Engineer: A loop tryptophan stands out in the site on this target, a bacterial lytic transglycosylase. The binder is a nanobody, and numbering runs sequentially along each chain, with no antibody scheme.

Target: MDQRFSQSNRRCRRVMLASVLVTLLSGVGAGGRDEPILAWGKKVSPEFKARIVEIARDLKADPDHLMAAIAFETAETFRPDIKNAAGSGATGLIQFMPATARSLGTTTEALAAMSAVEQLTYVHKYLAPYRGKLNEVEDLYMSILWPRAVGKEPEYVLFTQGTRAYDQNKGLDSNRDGKITKREAGSKVRAKLEKGRTPAWRG

Starting binder: QWQLVESGGGLVQAGGSLRLSCTASGFDVSDFVIGWYRQTAGNEREWVAFIHEVFPPVYADSVKGRFTISRDNAKNTVYLQMNSLKPEDTAVYYCAAEPQRLEFTSWGQGTPVTVSS

Predicted starting complex, target first:
């Protein structure tokens, strides 16, 4: 806190606030000229889009794939505080689980209190180990759902009948052969990619 | 079908050491965040240490520098090395596997640890 800056005292930094405001207005003009166009871009701020592009570039991934995964995980709301209804504690843009959040140096409570843009720092930290491996939207989704499947072929079996993971997802076993493949598990995120690229949502 | 079995608890004097083990069956520990929790009577479980496949281990402030979590994927086992034990470390210690996006946590049955003064 505090400010060293200055300020704790009221009074309060009026010159400093004015300086910050002027700087932001100048930056806004520059940012507006170069606003990226992304899948689902109409649902988020220009600043969010800029950070998605920066993150995707670092990961060597398609920024539309990241937008599609977030759209799927947030039911297209892009809310940083969205919680899973099943009571697992999963929270936010990629539905961080509680122990995962702690492993990243935060908590699901802290993540929910962030802006969507701030939370992207943790989305980036989570995905960084998969840099260069997120070639398809299914790979990006597998890094969230079942990291062992990143880079595997579409027919790679994730879950087999007789496990809790299969039972929880058995609606994805469309041919009813007792196996859920990477293609089947990723199909809903791919659908979000396609929807997000339509004129209604692209921006 | 998915099971976690803890072992290694017991009675130890303050300043002593114990190593807890958590062995998984039905799934690979490398696919999950595996963690140790502890619980004293009348209180909620509190986290102790977590280990992730790709991120560094994390520890609760009360155990940093004394406890070390580690994993042996070939044995499908996670360990908690507990050094410099204090009476306040007395608790039932639970191992848990938290799936990344599957909507449940798998728990072991717990292993009691008593640290006498």
């Amino acid at each position: 806190m505090d400010q060293r800056f200055s300020q704790s005292n009221r009074r309060c930094r009026r010159v400093m606030l004015a300086s910050v405001l002027v700087t932001l207005l100048s930056g806004v003009g520059a940012g507006g000229r170069d606003e990226p166009i992304l899948a689902w871009g109409k649902k988020v701020s220009p600043e969010f889009k800029a950070r998605i592009v920066e993150i995707a570039r670092d990961l060597k991934a398609d920024p539309d794939h990241l937008m599609a995964a977030i759209a799927f995980e947030t039911a297209e709301t892009f809310r940083p505080d969205i919680k899973n209804a099943a009571g697992s504690g999963a929270t936010g843009l990629i539905q961080f689980m509680p122990a995962t959040a702690r492993s990243l140096g935060t908590t699901t409570e802290a993540l929910a209190a962030m802006s969507a843009v701030e939370q992207l720092t943790y989305v980036h930290k989570y995905l960084a180990p998969y840099r260069g491996k997120l070639n398809e939207v299914e790979d990006l989704y597998m890094s969230i759902l079942w990291p062992r499947a990143v880079g595997k072929e579409p027919e790679y079996v994730l879950f087999t009948q007789g496990t809790r993971a299969y039972d929880q997802n058995k609606g994805l076993d469309s041919n009813r052969d007792g196996k859920i493949t990477k293609r089947e598990a990723g199909s809903k995120v791919r659908a979000k990619l396609e929807k997000g690229r339509t004129p209604a949502w692209r921006g | 079908q998915w099971q976690l079995v803890e072992s290694g608890g017991g009675l130890v004097q303050a300043g002593g050491s114990l190593r807890l083990s958590c062995t998984a069956s039905g799934f690979d520990v490398s696919d999950f965040v595996i963690g140790w929790y502890r619980q004293t009577a009348g209180n909620e479980r509190e986290w102790v240490a977590f280990i992730h496949e790709v991120f560094p281990p994390v520890y609760a402030d009360s155990v940093k520098g004394r406890f070390t979590i580690s994993r042996d994927n070939a044995k499908n086992t996670v360990y908690l090395q507990m050094n410099s034990l204090k009476p306040e470390d007395t608790a039932v210690y639970y191992c848990a596997a938290e799936p990344q996006r599957l909507e449940f946590t798998s728990w072991g049955q717990g292993t009691p640890v008593t640290v006498s003064s």

Analyst: Every structure here, and every gain, loss or tie, is a computed estimate rather than a measurement. Each step is compared with the template, meaning the best design so far.

Engineer: Choose one label for D28N/S106N: beneficial, detrimental or neutral.

Analyst: Neutral, as predicted. In CDR1, D28 gives up its salt bridge to target R148, and in CDR3, S106 loses a glancing contact with target R164. Neither asparagine finds a steady partner, and binder L102 slips off target Q168. These contacts appear dispensable, and the template stays.

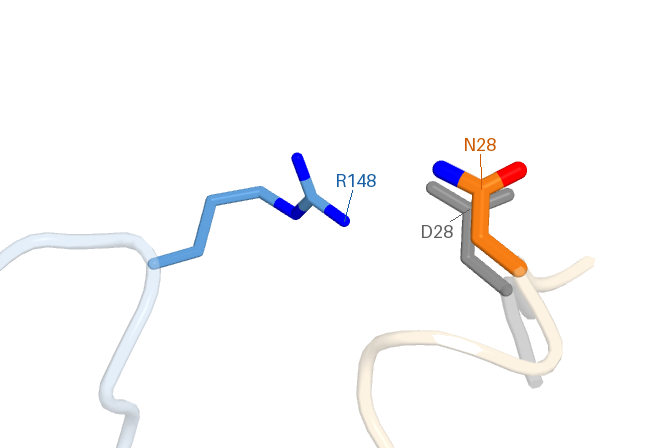
D28N beside target R148, with the old side chain gray, the new one orange and target residues blue. Throughout, dashed lines are the polar contacts of just the one model drawn; the text counts only contacts that most of the models share.

Engineer: Does D28N alone make the binder stick better?

Analyst: No, predicted binding stays roughly where it was. N28 only grazes target R148, while binder S106 gains a hydrogen bond to target R164 and binder L102 leaves target A165. The salt bridge seems worth little, as is common when water competes for the charges. D28 stays.

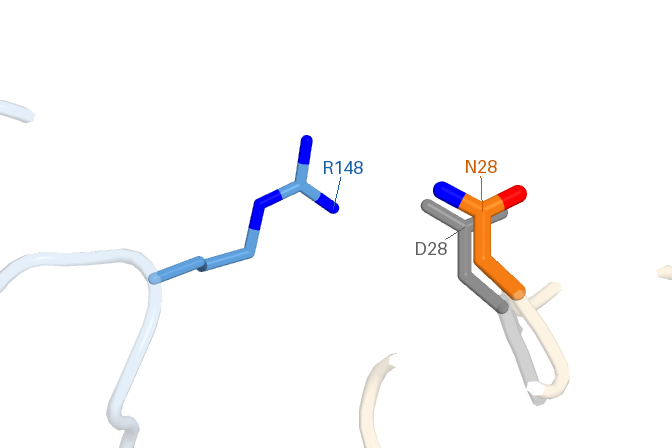
D28N beside target R148.

Engineer: What's F55I likely to do to binding?

Analyst: Likely diminish it greatly. In CDR2, F55 lies against target S103, L104, K125, Y126 and P129, a mostly helical patch. The isoleucine variant has no reliably modelled placement, so its contacts are unknown. A smaller, branched side chain plausibly cannot cover the surface that the flat ring does.

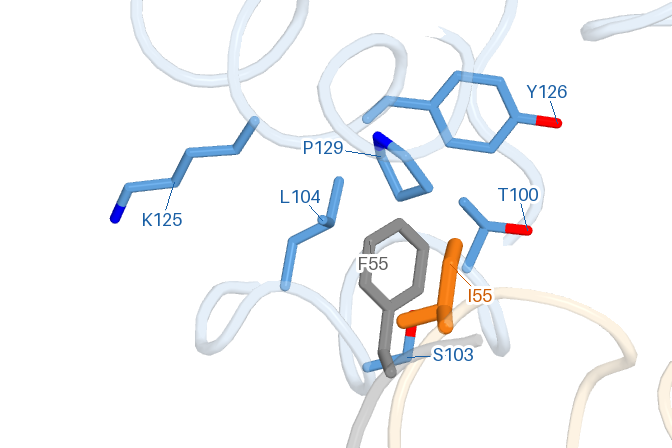
F55I among target S103, L104, K125, Y126 and P129.

Engineer: Does R101Q make this a weaker binder?

Analyst: No, computed binding is about unchanged. R101, in CDR3, forms a salt bridge with target E73 and rests against Q95, I144 and L145. Glutamine keeps the I144 and L145 contacts and hydrogen-bonds to the backbone of target I94. Either that compensates, or the arginine brings little net benefit. The template stays.

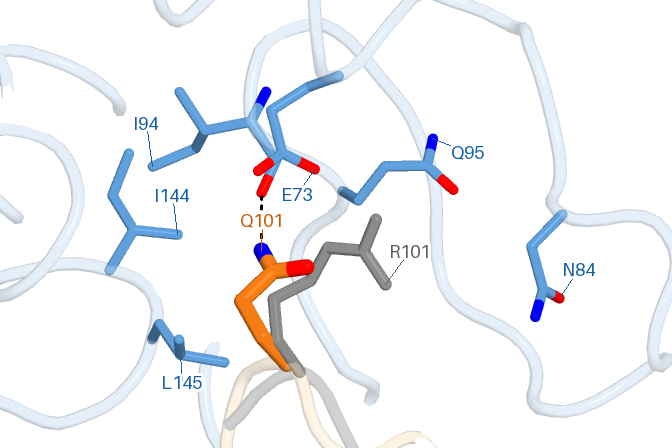
R101Q with target E73, I94, Q95, I144 and L145.

Engineer: Does F32W/H52Q leave binding intact?

Analyst: No, it is predicted to impair binding severely. In the template, F32 of CDR1 meets the target's loop tryptophan, W146, and H52 of CDR2 meets target S103. The variant yields no trustworthy arrangement. The larger ring may crowd W146, or glutamine may replace histidine poorly, but their effects cannot be separated.

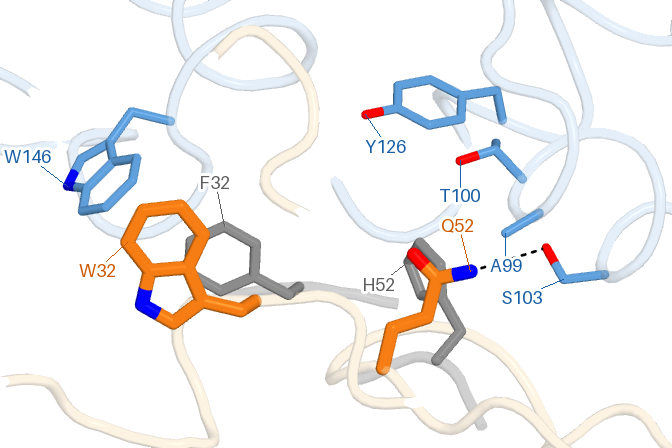
F32W/H52Q with target A99, T100, S103, Y126 and W146.

Engineer: Is E98D beneficial, detrimental or neutral?

Analyst: Detrimental, by a large predicted margin. E98 in CDR3 lies along target M97, P98 and A99 and hydrogen-bonds to the backbone of A99 and T100, at the start of a helix. Aspartate retains only the packing against A99. The charge is the same, so shorter reach is the likely problem.

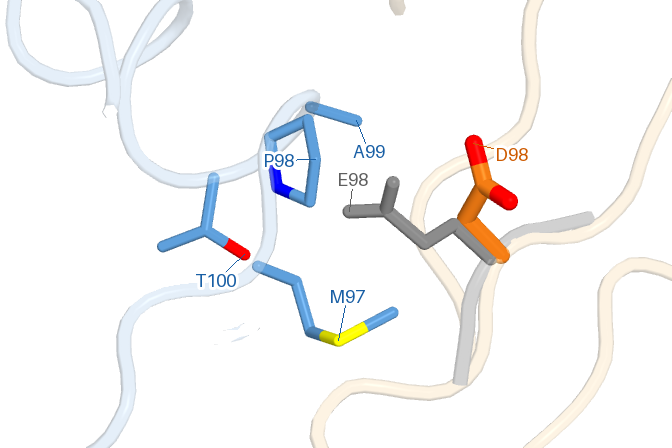
E98D with target M97, P98, A99 and T100.

Engineer: Does R101G help the binder stick to the target?

Analyst: Yes, it improves predicted binding greatly, and this becomes the template. The arginine's packing and salt bridge to target E73 vanish, and G101 makes a backbone-to-backbone hydrogen bond with target I144. Binder Q100 trades I144 for target F96 and a bond to the I94 backbone, while binder W2 shifts from target A165 to W146. Since glutamine gives no such gain, having no side chain may be what lets CDR3 settle against the target.

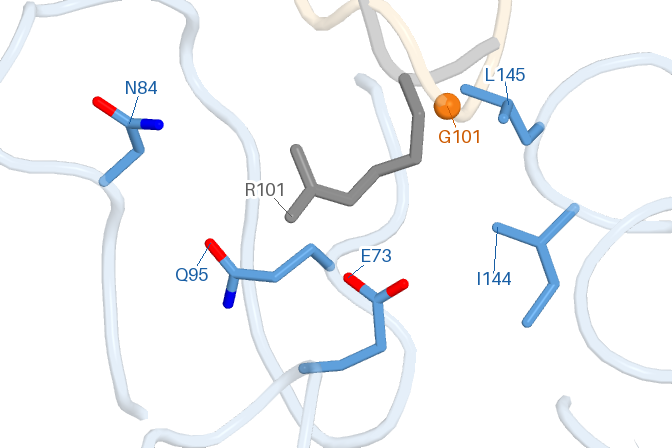
R101G with target E73, Q95, I144 and L145.

Engineer: What is I34M/E103K likely to do?

Analyst: Likely enhance binding, and both substitutions are carried forward. E103 in CDR3 hydrogen-bonds to target N84 but sits near the like charge of target E73. Lysine forms a salt bridge with E73 instead and lies against target A90, Q95 and M97. Turning repulsion into attraction is a plausible explanation. Still, although CDR1 position 34 has no steady target contact before or after, an indirect contribution from it cannot be excluded.

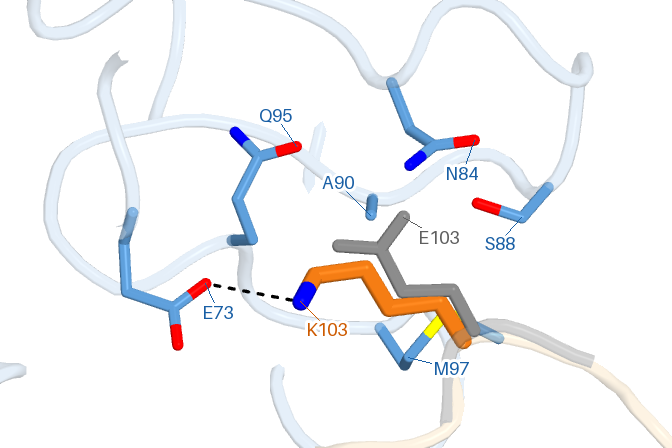
E103K with target E73, N84, A90, Q95 and M97.

Engineer: Does D28R weaken the binder?

Analyst: No, modelled binding is essentially unchanged. The salt bridge to target R148 gives way to an arginine resting against it despite their like charges, and binder F55 loses touch with target Y126. Position 28 thus tolerates negative, neutral and positive side chains. The template keeps aspartate.

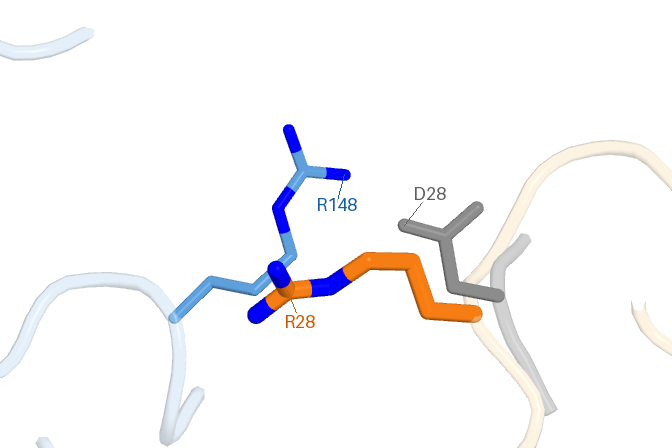
D28R beside target R148.

Engineer: Does binding survive F55N/L102F intact?

Analyst: No, it is expected to suffer badly. N55 touches target S103 and bonds to its backbone, but abandons L104, K125, Y126 and P129. In CDR3, F102 keeps the leucine's contacts with target W146 and F159 and swaps A165 for L145. Losing the ring at 55 is a natural suspect given F55I, though L102F may share the blame.

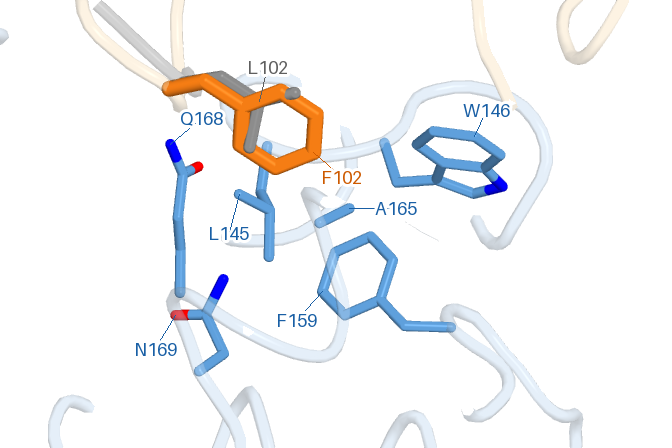
L102F with target L145, W146, F159 and A165.

Engineer: Which label fits E98M: beneficial, detrimental or neutral?

Analyst: Neutral in the prediction, so E98 stays. Methionine touches only target A99, losing M97, P98 and the hydrogen bonds to A99 and T100. Aspartate has the same reduced contact and fares far worse, so contacts don't explain the difference. Length may matter more than charge, but the template has also changed between those steps.

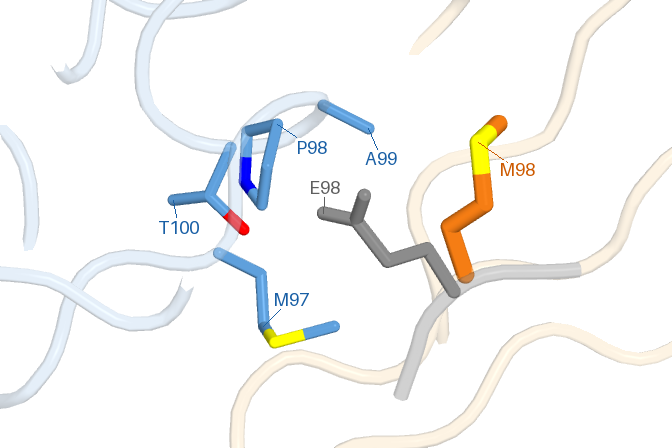
E98M with target M97, P98, A99 and T100.

Engineer: Does V54L give a better hold on the target?

Analyst: No, predicted binding stays about level. V54 in CDR2 touches target P129, and the longer leucine also reaches Y130. Meanwhile, binder F55 loses target K125, and binder V33 and E98 each lose an interaction with target T100. The gain and losses may cancel, and valine is kept.

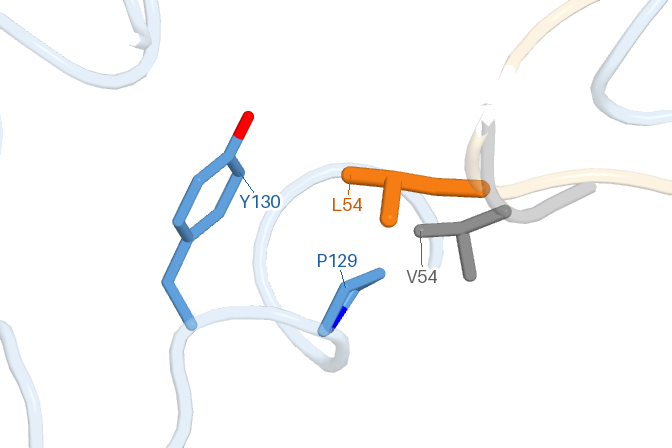
V54L with target P129 and Y130.

Engineer: What's the likely effect of P99S?

Analyst: It likely enhances binding, and serine joins the template. Either residue at this CDR3 position only brushes target M97, so direct contact doesn't account for the gain. Elsewhere, binder D31 picks up target W146, binder H52 picks up target S103, and binder W2 returns to target A165, while some other packing is lost. Removing proline's backbone constraint may let the loop sit more comfortably.

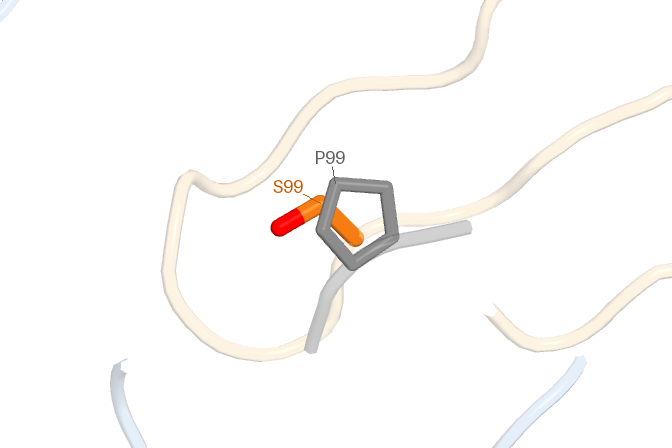
P99S, with no target residue near enough to be drawn.

Engineer: Is the binder weaker with S106Q?

Analyst: No, computed binding holds steady. Serine and glutamine both hydrogen-bond to target R164, so the longer side chain seems to add nothing. Serine remains.

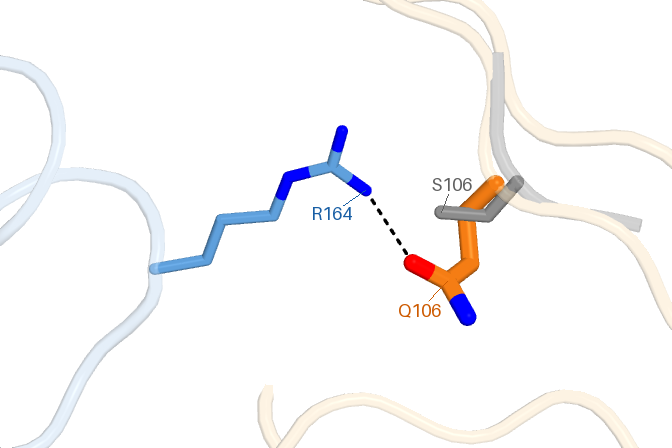
S106Q beside target R164.

Engineer: Does F104L leave binding intact?

Analyst: Yes, essentially untouched in the prediction. F104 in CDR3 rests on target R164 and Q168, whereas leucine only skims them and M97. Binder K103 gains target A90 but loses hydrogen bonds to the backbone of target I94 and Q95. The ring appears optional, although the template retains it.

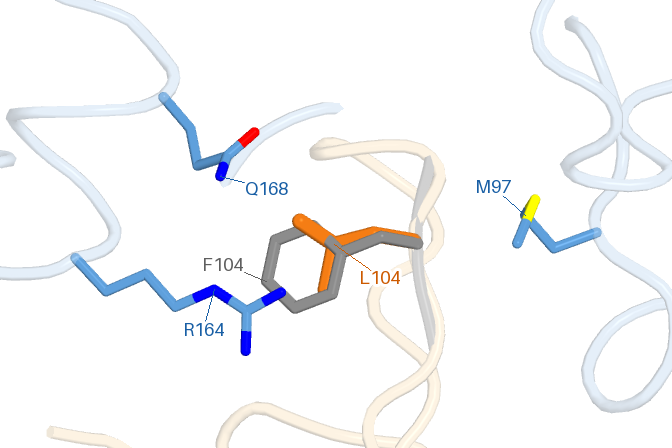
F104L with target M97, R164 and Q168.

Engineer: How would you label G101R/L102F: beneficial, detrimental or neutral?

Analyst: Detrimental, with a large predicted loss. Arginine gives up glycine's backbone bond to target I144, instead bonding to the L145 backbone and lying against L145 and P147. F102 adds target W146 and N169 to F159 and A165, while binder F32 loses W146 and binder Q100 loses target T100. The earlier gain from R101G suggests that bulk at 101 is costly, but L102F is never seen alone.

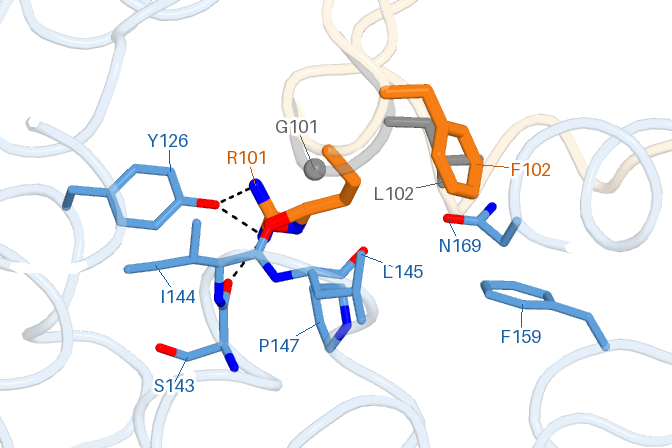
G101R/L102F with target I144, L145, P147, F159 and N169.

Engineer: Does L102I make the binder stick better?

Analyst: No, expected binding stays much the same, and so does the template. Isoleucine keeps target F159 and A165 and adds W146 and Q168, while binder K103 again trades its bonds to the target backbone for contact with A90. Touching more residues need not mean a better fit.

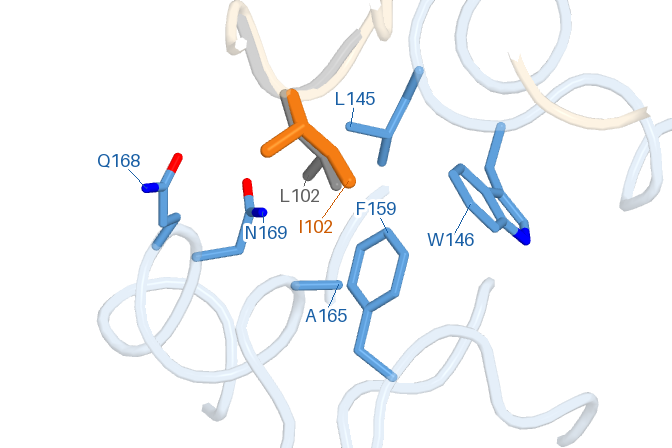
L102I with target W146, F159, A165 and Q168.

Engineer: Which design comes out best overall?

Analyst: The one carrying I34M/P99S/R101G/E103K. It is predicted to bind far better than the start, with a confidently modelled interface.

Its sequence: QWQLVESGGGLVQAGGSLRLSCTASGFDVSDFVMGWYRQTAGNEREWVAFIHEVFPPVYADSVKGRFTISRDNAKNTVYLQMNSLKPEDTAVYYCAAESQGLKFTSWGQGTPVTVSS

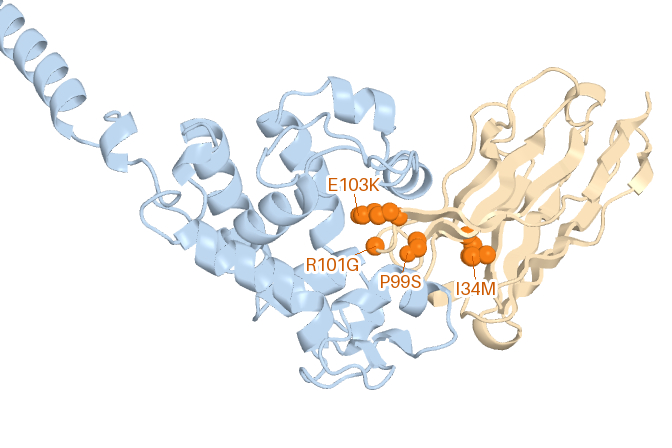
The whole final complex, with the target pale blue, the binder pale orange and side chains that differ from the start as orange spheres.

Engineer: What does this target want from a binder?

Analyst: The predictions favor phenylalanine at binder position 55, covering target S103, L104, Y126 and P129, and a CDR3 that lies close to the target's backbone. In that loop they favor glycine at 101 against target I144, serine over proline at 99, and glutamate or the similarly long methionine at 98. Lysine at 103, facing target E73, is favored in company with binder M34. Binder Q100 is well connected but never varied, and either leucine or isoleucine suits 102, against target F159 and A165. Binder positions 28, 54, 104 and 106 tolerate the alternatives tried.

The predictions argue against losing the ring at 55, shortening 98 to aspartate, or putting a long side chain at 101, even one that offers a salt bridge. They also disfavor F32W/H52Q and both combinations containing L102F, without showing what those three substitutions do individually.